# Mutating a minibinder against a Succinivibrio methyltransferase

Our target was an S-adenosyl-L-methionine-dependent methyltransferase from Succinivibrio, or possibly one domain of it: MTTYQGSVTARICAWARAYYSKSENQPVFNDYLAEKIIEDDKKLLLNLILKKRRQEHGVFKKNVLDLILPIPVSRSIFAEHEFLDFKKKNPSAQYLILGAGLDTFAWRDTSDKTSYFEVDHPFFQSIKKQRIKNLHLENRAIFVPVDFRTDSLKEKLKQAGFDSSRPTFVTIMGLSYYLNFSTFISTLKDILELSSKLTVLFDFYEEKSLSDTDRRFEELKNLTSYVGEPMSDGYKSSSVVNTLEQLGFAVNHLTPYEIKEKFLSGQIKKIKAYDNVHFIKAEKL

Our starting design was a 65-residue minibinder with three helices: STDELDKLTQEEAEDLFYLTADNFKDGVKRHQAGDPSMTQEELQELLLMFFAMAMIWQQAIDRNQ

Predicted starting complex, target first:
Amino acid sequence: MTTYQGSVTARICAWARAYYSKSENQPVFNDYLAEKIIEDDKKLLLNLILKKRRQEHGVFKKNVLDLILPIPVSRSIFAEHEFLDFKKKNPSAQYLILGAGLDTFAWRDTSDKTSYFEVDHPFFQSIKKQRIKNLHLENRAIFVPVDFRTDSLKEKLKQAGFDSSRPTFVTIMGLSYYLNFSTFISTLKDILELSSKLTVLFDFYEEKSLSDTDRRFEELKNLTSYVGEPMSDGYKSSSVVNTLEQLGFAVNHLTPYEIKEKFLSGQIKKIKAYDNVHFIKAEKL
Amino acid sequence: STDELDKLTQEEAEDLFYLTADNFKDGVKRHQAGDPSMTQEELQELLLMFFAMAMIWQQAIDRNQ
Repeated sequence: MTTYQGSVTARICAWARAYYSKSENQPVFNDYLAEKIIEDDKKLLLNLILKKRRQEHGVFKKNVLDLILPIPVSRSIFAEHEFLDFKKKNPSAQYLILGAGLDTFAWRDTSDKTSYFEVDHPFFQSIKKQRIKNLHLENRAIFVPVDFRTDSLKEKLKQAGFDSSRPTFVTIMGLSYYLNFSTFISTLKDILELSSKLTVLFDFYEEKSLSDTDRRFEELKNLTSYVGEPMSDGYKSSSVVNTLEQLGFAVNHLTPYEIKEKFLSGQIKKIKAYDNVHFIKAEKL
Repeated sequence: STDELDKLTQEEAEDLFYLTADNFKDGVKRHQAGDPSMTQEELQELLLMFFAMAMIWQQAIDRNQ
């Protein structure tokens, strides 16, 4: 039986964006399409609960919201704001989304001059295509199916009409968690060859001390492992920054504290930042 | 219509949250025990339902403020 490697996480993240967009009075981003792209998931849940059987148990994980909201919400705020700034300076940008999952930005952005390329594993991408078709949404993104184990990203993008002369904005959100450091750096080296004017955004986690009292990230790692999506080892933030600078990037490193202050502290609904998740904005020099 | 999820009362959403949490916990135990009827894909669906009900329950709370 085929497992949905990465797809359950994409569905959870989409639901989190829908929840945030509906629940926040003055949301920093409004993913009004996330509610629609999860429609099939809602139908499955509704069918399940119409057959409900109640069973009471004493064991319950309080504050599931603190587990599942901080990363997808802060990630979306970061990526959408940074692209809007990039687009102001580069009206004919290319937006390359690696590991796009169920992201909806290409269908929400109003720019007619931006080309959107969504890269994902063929299996997961076929699922997204069907959901987009079922919503009767127009073709706003160029879907680039890539098996990172066997395919050349550069060759696949070239075949899809990617133009190396255009300014390029790349997001790699949620991927580093599943790649060892050397593999992730190899991916960044390939991306450096895509365009002379390039901005790359990504997130990563850093391993926590065993004495750290906030155990939420370890719980998240355990849950992803239970469902067959075990995370790789975390990165050292100093190694990330130093390696990217050696590759020729100007690096803006957002620490966990900066993510909290910039993206999460102003929300009416309290979203408790993780203290070991980092964001990078890297610009090719 | 999936609008029925938006009409759940606070009490109904709470009960369903505990149901889905229990189903996931039971799913983990069965999968770890090698139950062939509890595949990794099925466990992923149980996790999704559990997490979704947390958000739906909070939305029901918010509607009653």

The site was largely helical. Target residues I12, W15, Y19, V64 and I68 offered a hydrophobic center to the binder's third helix, flanked by one patch around L45 and another around V227. Charged residues and a loop carrying R54 and F60 completed the surface.

Every structure and every verdict on binding here came from computation, not experiment. A script chose the mutations, and each mutant was built on the running best and compared with it.

## 1. Q44F

Q44F was likely a setback. On the binder's third helix, Q44 had rested against target V8 and V227 and hydrogen-bonded to the V227 backbone. Phenylalanine kept both neighbors and reached target Q5, but it could not make that bond, and binder L47 lost touch with target I12. The extra bulk presumably did not repay those losses, and Q44 stayed.

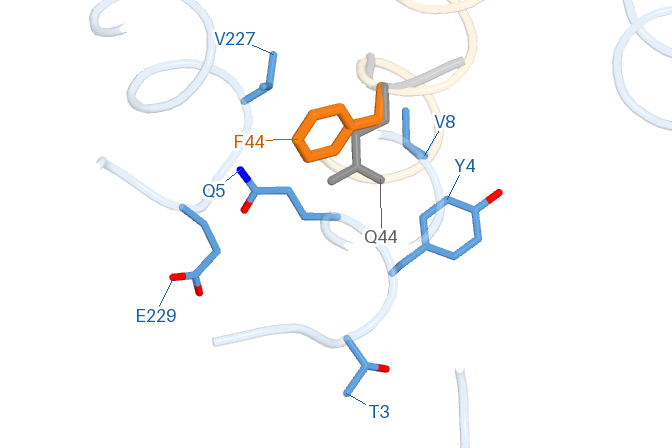
Q44F beside target Q5, V8 and V227, with the old side chain gray, the new one orange and target residues blue. Only one of the repeated predictions is pictured each time, with dashes for its possible hydrogen bonds; the discussion ignores those that don't recur across predictions.

## 2. T2S

Given T2S, binding was expected to be about the same. In the first helix, serine preserved threonine's hydrogen bond to target E39 and its contact with K42, while giving up the packing against E39 and K43. Threonine's methyl group apparently mattered little. The starting design remained the running best.

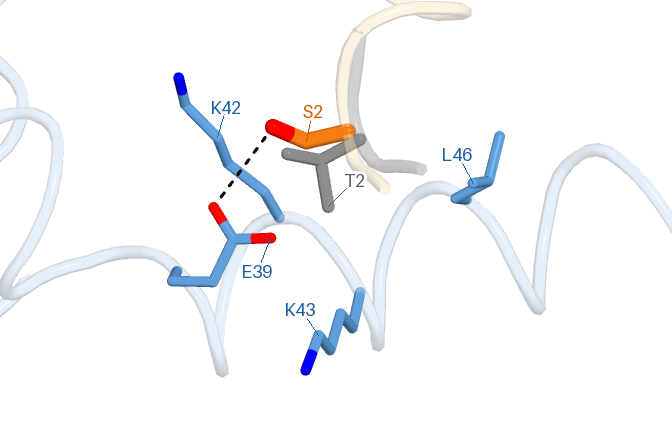
T2S with target E39, K42, K43 and L46.

## 3. F51M, A52G and M55F

For F51M, A52G and M55F together, the prediction was favorable. All three sat on the third helix. M51 kept target I12, V64 and I68 but let go of L223, and G52 only grazed target W15, where alanine had nestled. F55 retained target W15, Y19 and I68 and added A16, L65 and L69.

One reading is that the new ring filled the hydrophobic center more fully while its smaller neighbors made room. But the mutations came together, so we cannot credit any single one. All three were carried forward.

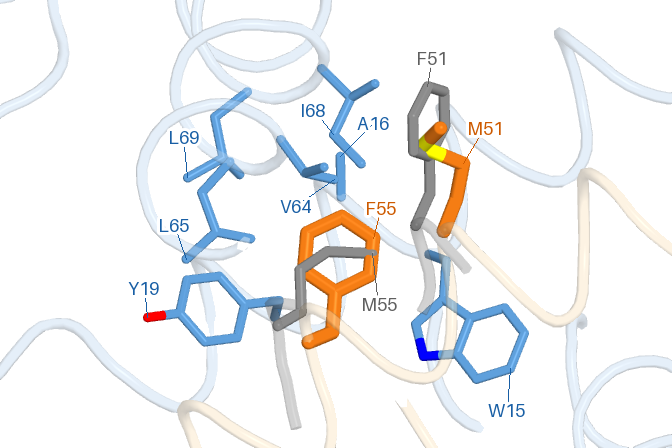
M55F and F51M among target W15, A16, Y19, V64, L65, I68 and L69.

## 4. M49V

In the M49V mutant, predicted recognition of the target was poorer than in the running best. Valine kept methionine's contacts with target L44 and L45 and even added L48, so the local contacts did not explain the drop. A beta-branched residue may have suited the third helix less well. M49 was retained.

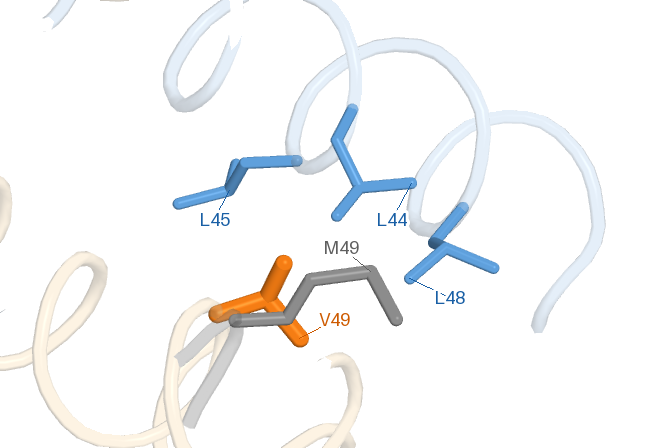
M49V next to target L44, L45 and L48.

## 5. L43K

L43K seemed to leave the modelled affinity lower. This third-helix leucine had only brushed target Y226 and V227, whereas lysine lay against Y226 and hydrogen-bonded to its backbone. Meanwhile, binder L48 lost target I12. Perhaps a charge beside this nonpolar patch cost more than the bond returned. Leucine stayed.

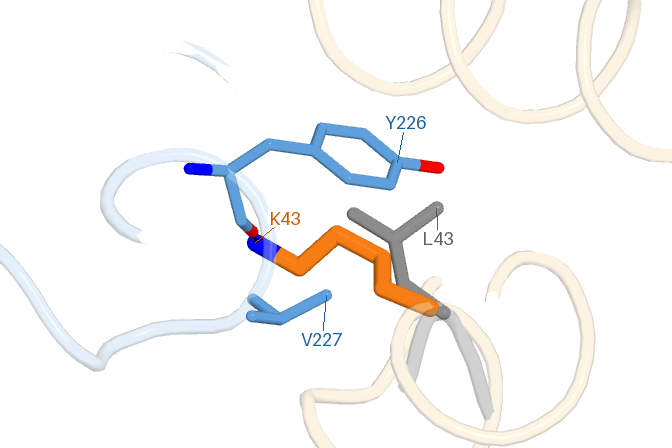
L43K alongside target Y226 and V227.

## 6. D15E

D15E was a predicted step backward. In the running best, D15 on the second helix just skirted target R53, R54 and Q55. The longer glutamate formed a salt bridge with R54, but binder E12 lost its bridge to target K52, and binder Y18 lost its hold on target Q55 and the G58 backbone. The new pairing may have unsettled the fit along the loop, and it was not kept.

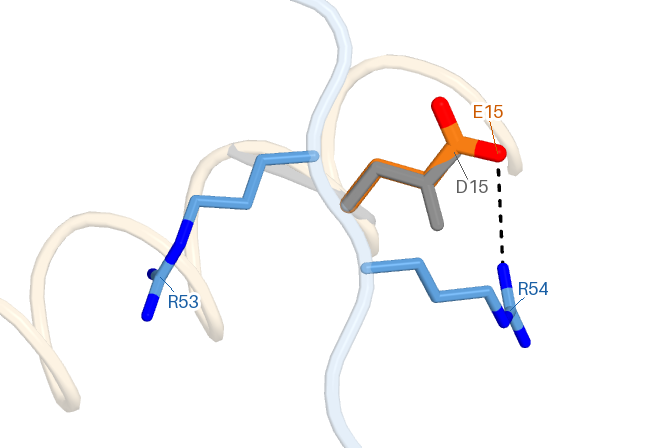
D15E near target R53 and R54.

## 7. L5Y, V28A and L43F

With L5Y, V28A and L43F, one in each helix, binding was expected to be greatly diminished. L5 had leaned on target K42, L45 and I49, V28 had met target Y226, and L43 had lightly touched target Y226 and V227. The mutant could not be placed reliably on the target, so we had no new contacts to read. Crowding by the larger rings or lost packing at the alanine was plausible, but no mutation could be singled out. All were dropped.

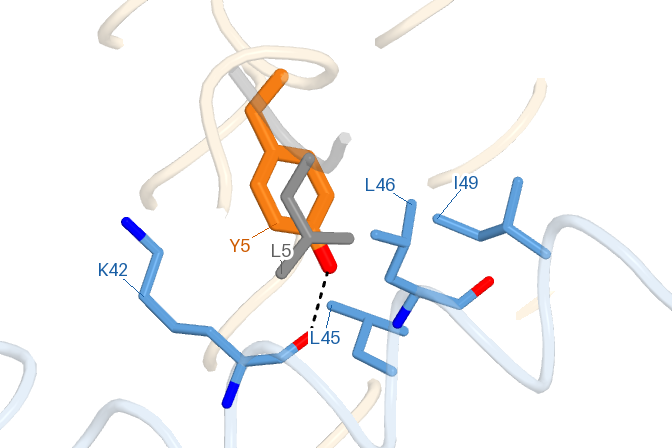
L5Y with target K42, L45, L46 and I49.

## 8. L48K

The forecast for L48K was strongly unfavorable. Binder L48, midway along the third helix, had fitted among target R11, I12, W15 and D41. Lysine reached target V8 but abandoned I12, W15 and D41, and it brought a positive charge close to R11. Lost hydrophobic packing and repulsion probably compounded each other, and leucine was retained.

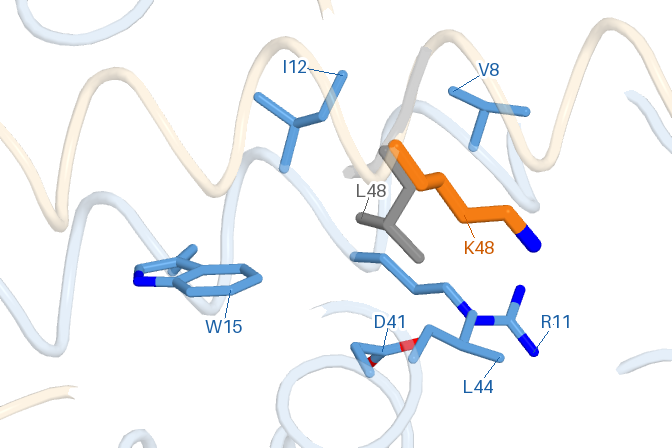
L48K amid target V8, R11, I12, W15 and D41.

## 9. D15R

The D15R mutant was computed to recognize the target less well than the running best. Aspartate's light contacts with target R53, R54 and Q55 dwindled to a graze of R53, and binder E12 again lost its salt bridge to target K52. Arginine was an unlikely partner for this basic loop. Yet glutamate had also fallen short, so length may have mattered as well as charge. D15 stayed.

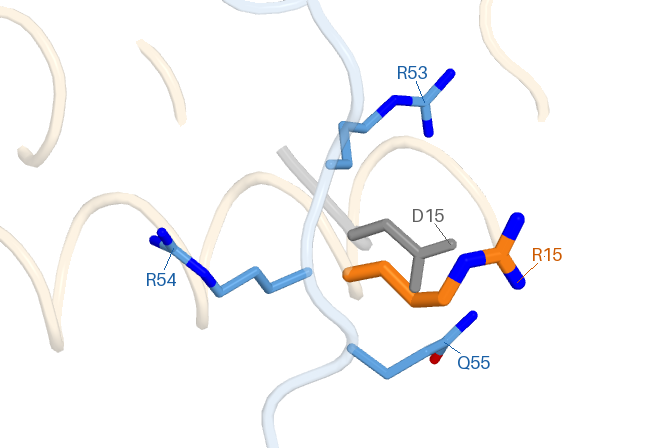
D15R beside target R53, R54 and Q55.

## 10. N64S

N64S appeared to leave predicted affinity about where it was. At the far end of the third helix, neither asparagine nor serine made lasting contact with the target, which probably explained why this polar swap mattered so little. The running best was unchanged.

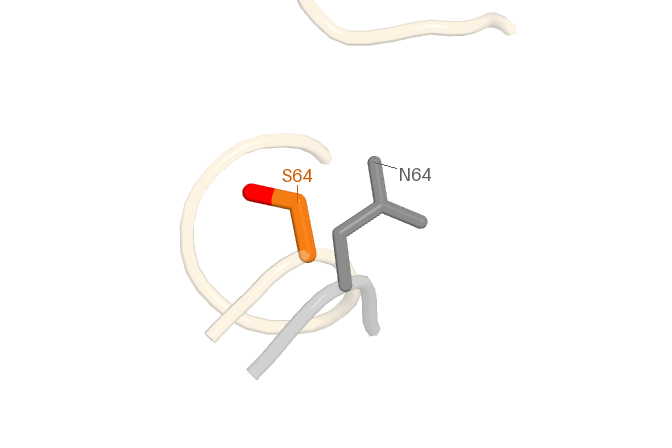
N64S, with no target residue near enough to be drawn.

## 11. M53K

M53K was likely a loss. On the third helix, methionine had rested on target L45, and lysine touched both L45 and L48 of the target. That set a charged side chain against leucines, which could offer the charge no partner. This may have been the cost, although contacts along the target loop shifted too. Methionine remained.

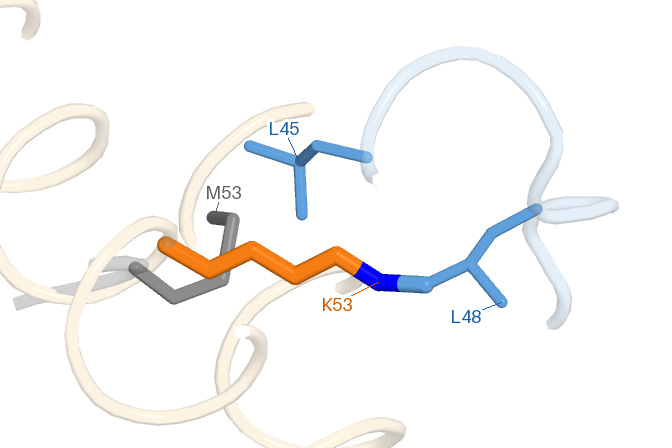
M53K against target L45 and L48.

## 12. M49Q, G52A and D62E

Given M49Q, G52A and D62E, all on the third helix, we had a prediction of weaker binding. Q49 kept target L45 and traded target L44 for L48, while A52 restored packing against target W15. E62 preserved the salt bridge to target K269 and added hydrogen bonds to target Y19 and S23.

A polar glutamine among leucines might have outweighed those gains, and valine had already hinted that methionine suited position 49. Equally, alanine might have crowded the center. We could not separate the effects, and none of the three was kept.

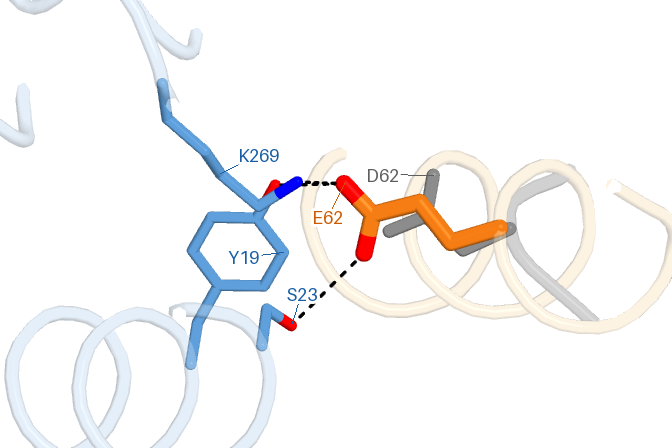
D62E with target Y19, S23 and K269.

## 13. D22S

For D22S, the computed effect on binding was favorable. This second-helix aspartate had made glancing contact with target Q55, and serine made equally faint contact with target E56. Other contacts along the loop were lost, so the contacts did not account for the gain. Removing a negative charge near E56 possibly helped. S22 joined the running best.

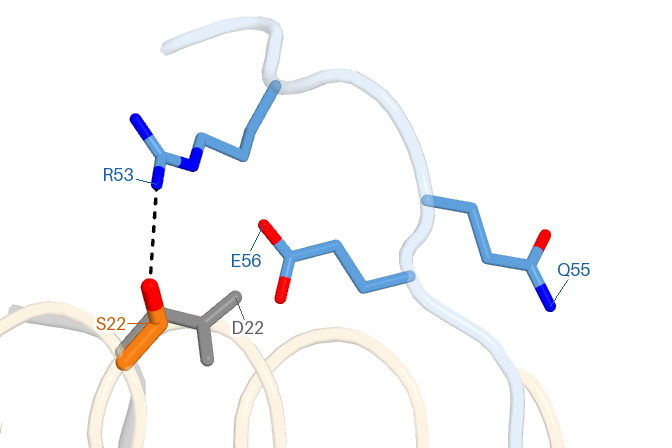
D22S near target R53, Q55 and E56.

## 14. A54G

In the A54G mutant, modelled recognition was far poorer than in the running best. Alanine's methyl group had sat against target V64, whereas glycine scarcely reached V64 or L65, and binder F50 lost V64 as well. Glycine also favors helices less, so another so near binder G52 may have loosened the third helix. A54 was retained.

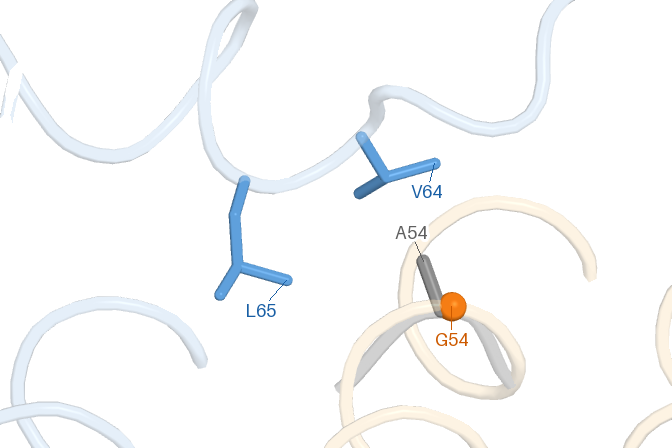
A54G beside target V64 and L65.

## 15. K25Y

K25Y seemed to leave predicted affinity higher. Lysine at this second-helix position had found no stable partner on the target, but tyrosine settled against target F60. Pairing aromatic rings plausibly extended the buried surface, and no other contacts were lost. The mutation was carried forward.

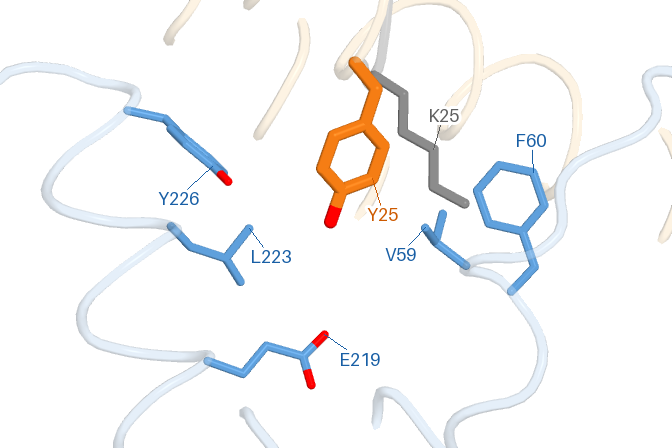
K25Y with target V59, F60, E219, L223 and Y226.

## 16. D62P

D62P was likely a wash. Aspartate had formed a salt bridge with target K269, and proline made no persistent contact. The bridge apparently contributed little, and a helix-breaking residue may have been tolerable so near the end of the third helix. D62 stayed.

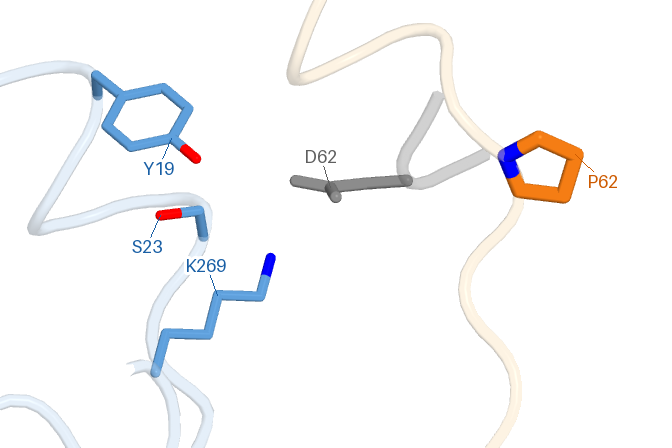
D62P near target Y19, S23 and K269.

## The overall best design

The best design carried D22S, K25Y, F51M, A52G and M55F. It ranked far above the start, with a confidently predicted interface.

Its sequence was: STDELDKLTQEEAEDLFYLTASNFYDGVKRHQAGDPSMTQEELQELLLMFMGMAFIWQQAIDRNQ

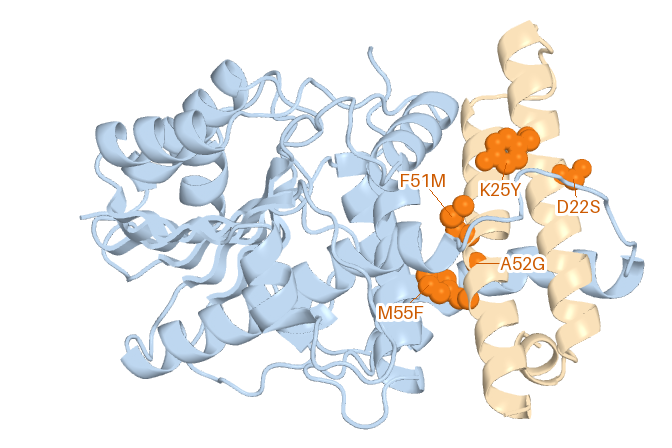
The final complex, with the target pale blue, the binder pale orange and the side chains that differ from the start as orange spheres.

## What this target wanted from a binder

The predictions favored a hydrophobic third helix laid across target I12, W15, Y19, V64 and I68. On the binder, that meant leucine at 48, alanine rather than glycine at 54, and M51, G52 and F55 as a set. Methionines at 49 and 53 suited the patch around target L45, and glutamine at 44 supplied a hydrogen bond to the target V227 backbone.

Along the second helix, they favored a short acidic side chain at 15 near target R54, a small neutral one at 22, and an aromatic ring at 25 against target F60. Binder positions 2, 62 and 64 tolerated the single mutations tried.

They argued against lysine at binder positions 43, 53 and especially 48, and against combining L5Y, V28A and L43F. They also argued against judging a mutation by its new contacts alone, since several mutants gained a hydrogen bond or a salt bridge and still ranked lower.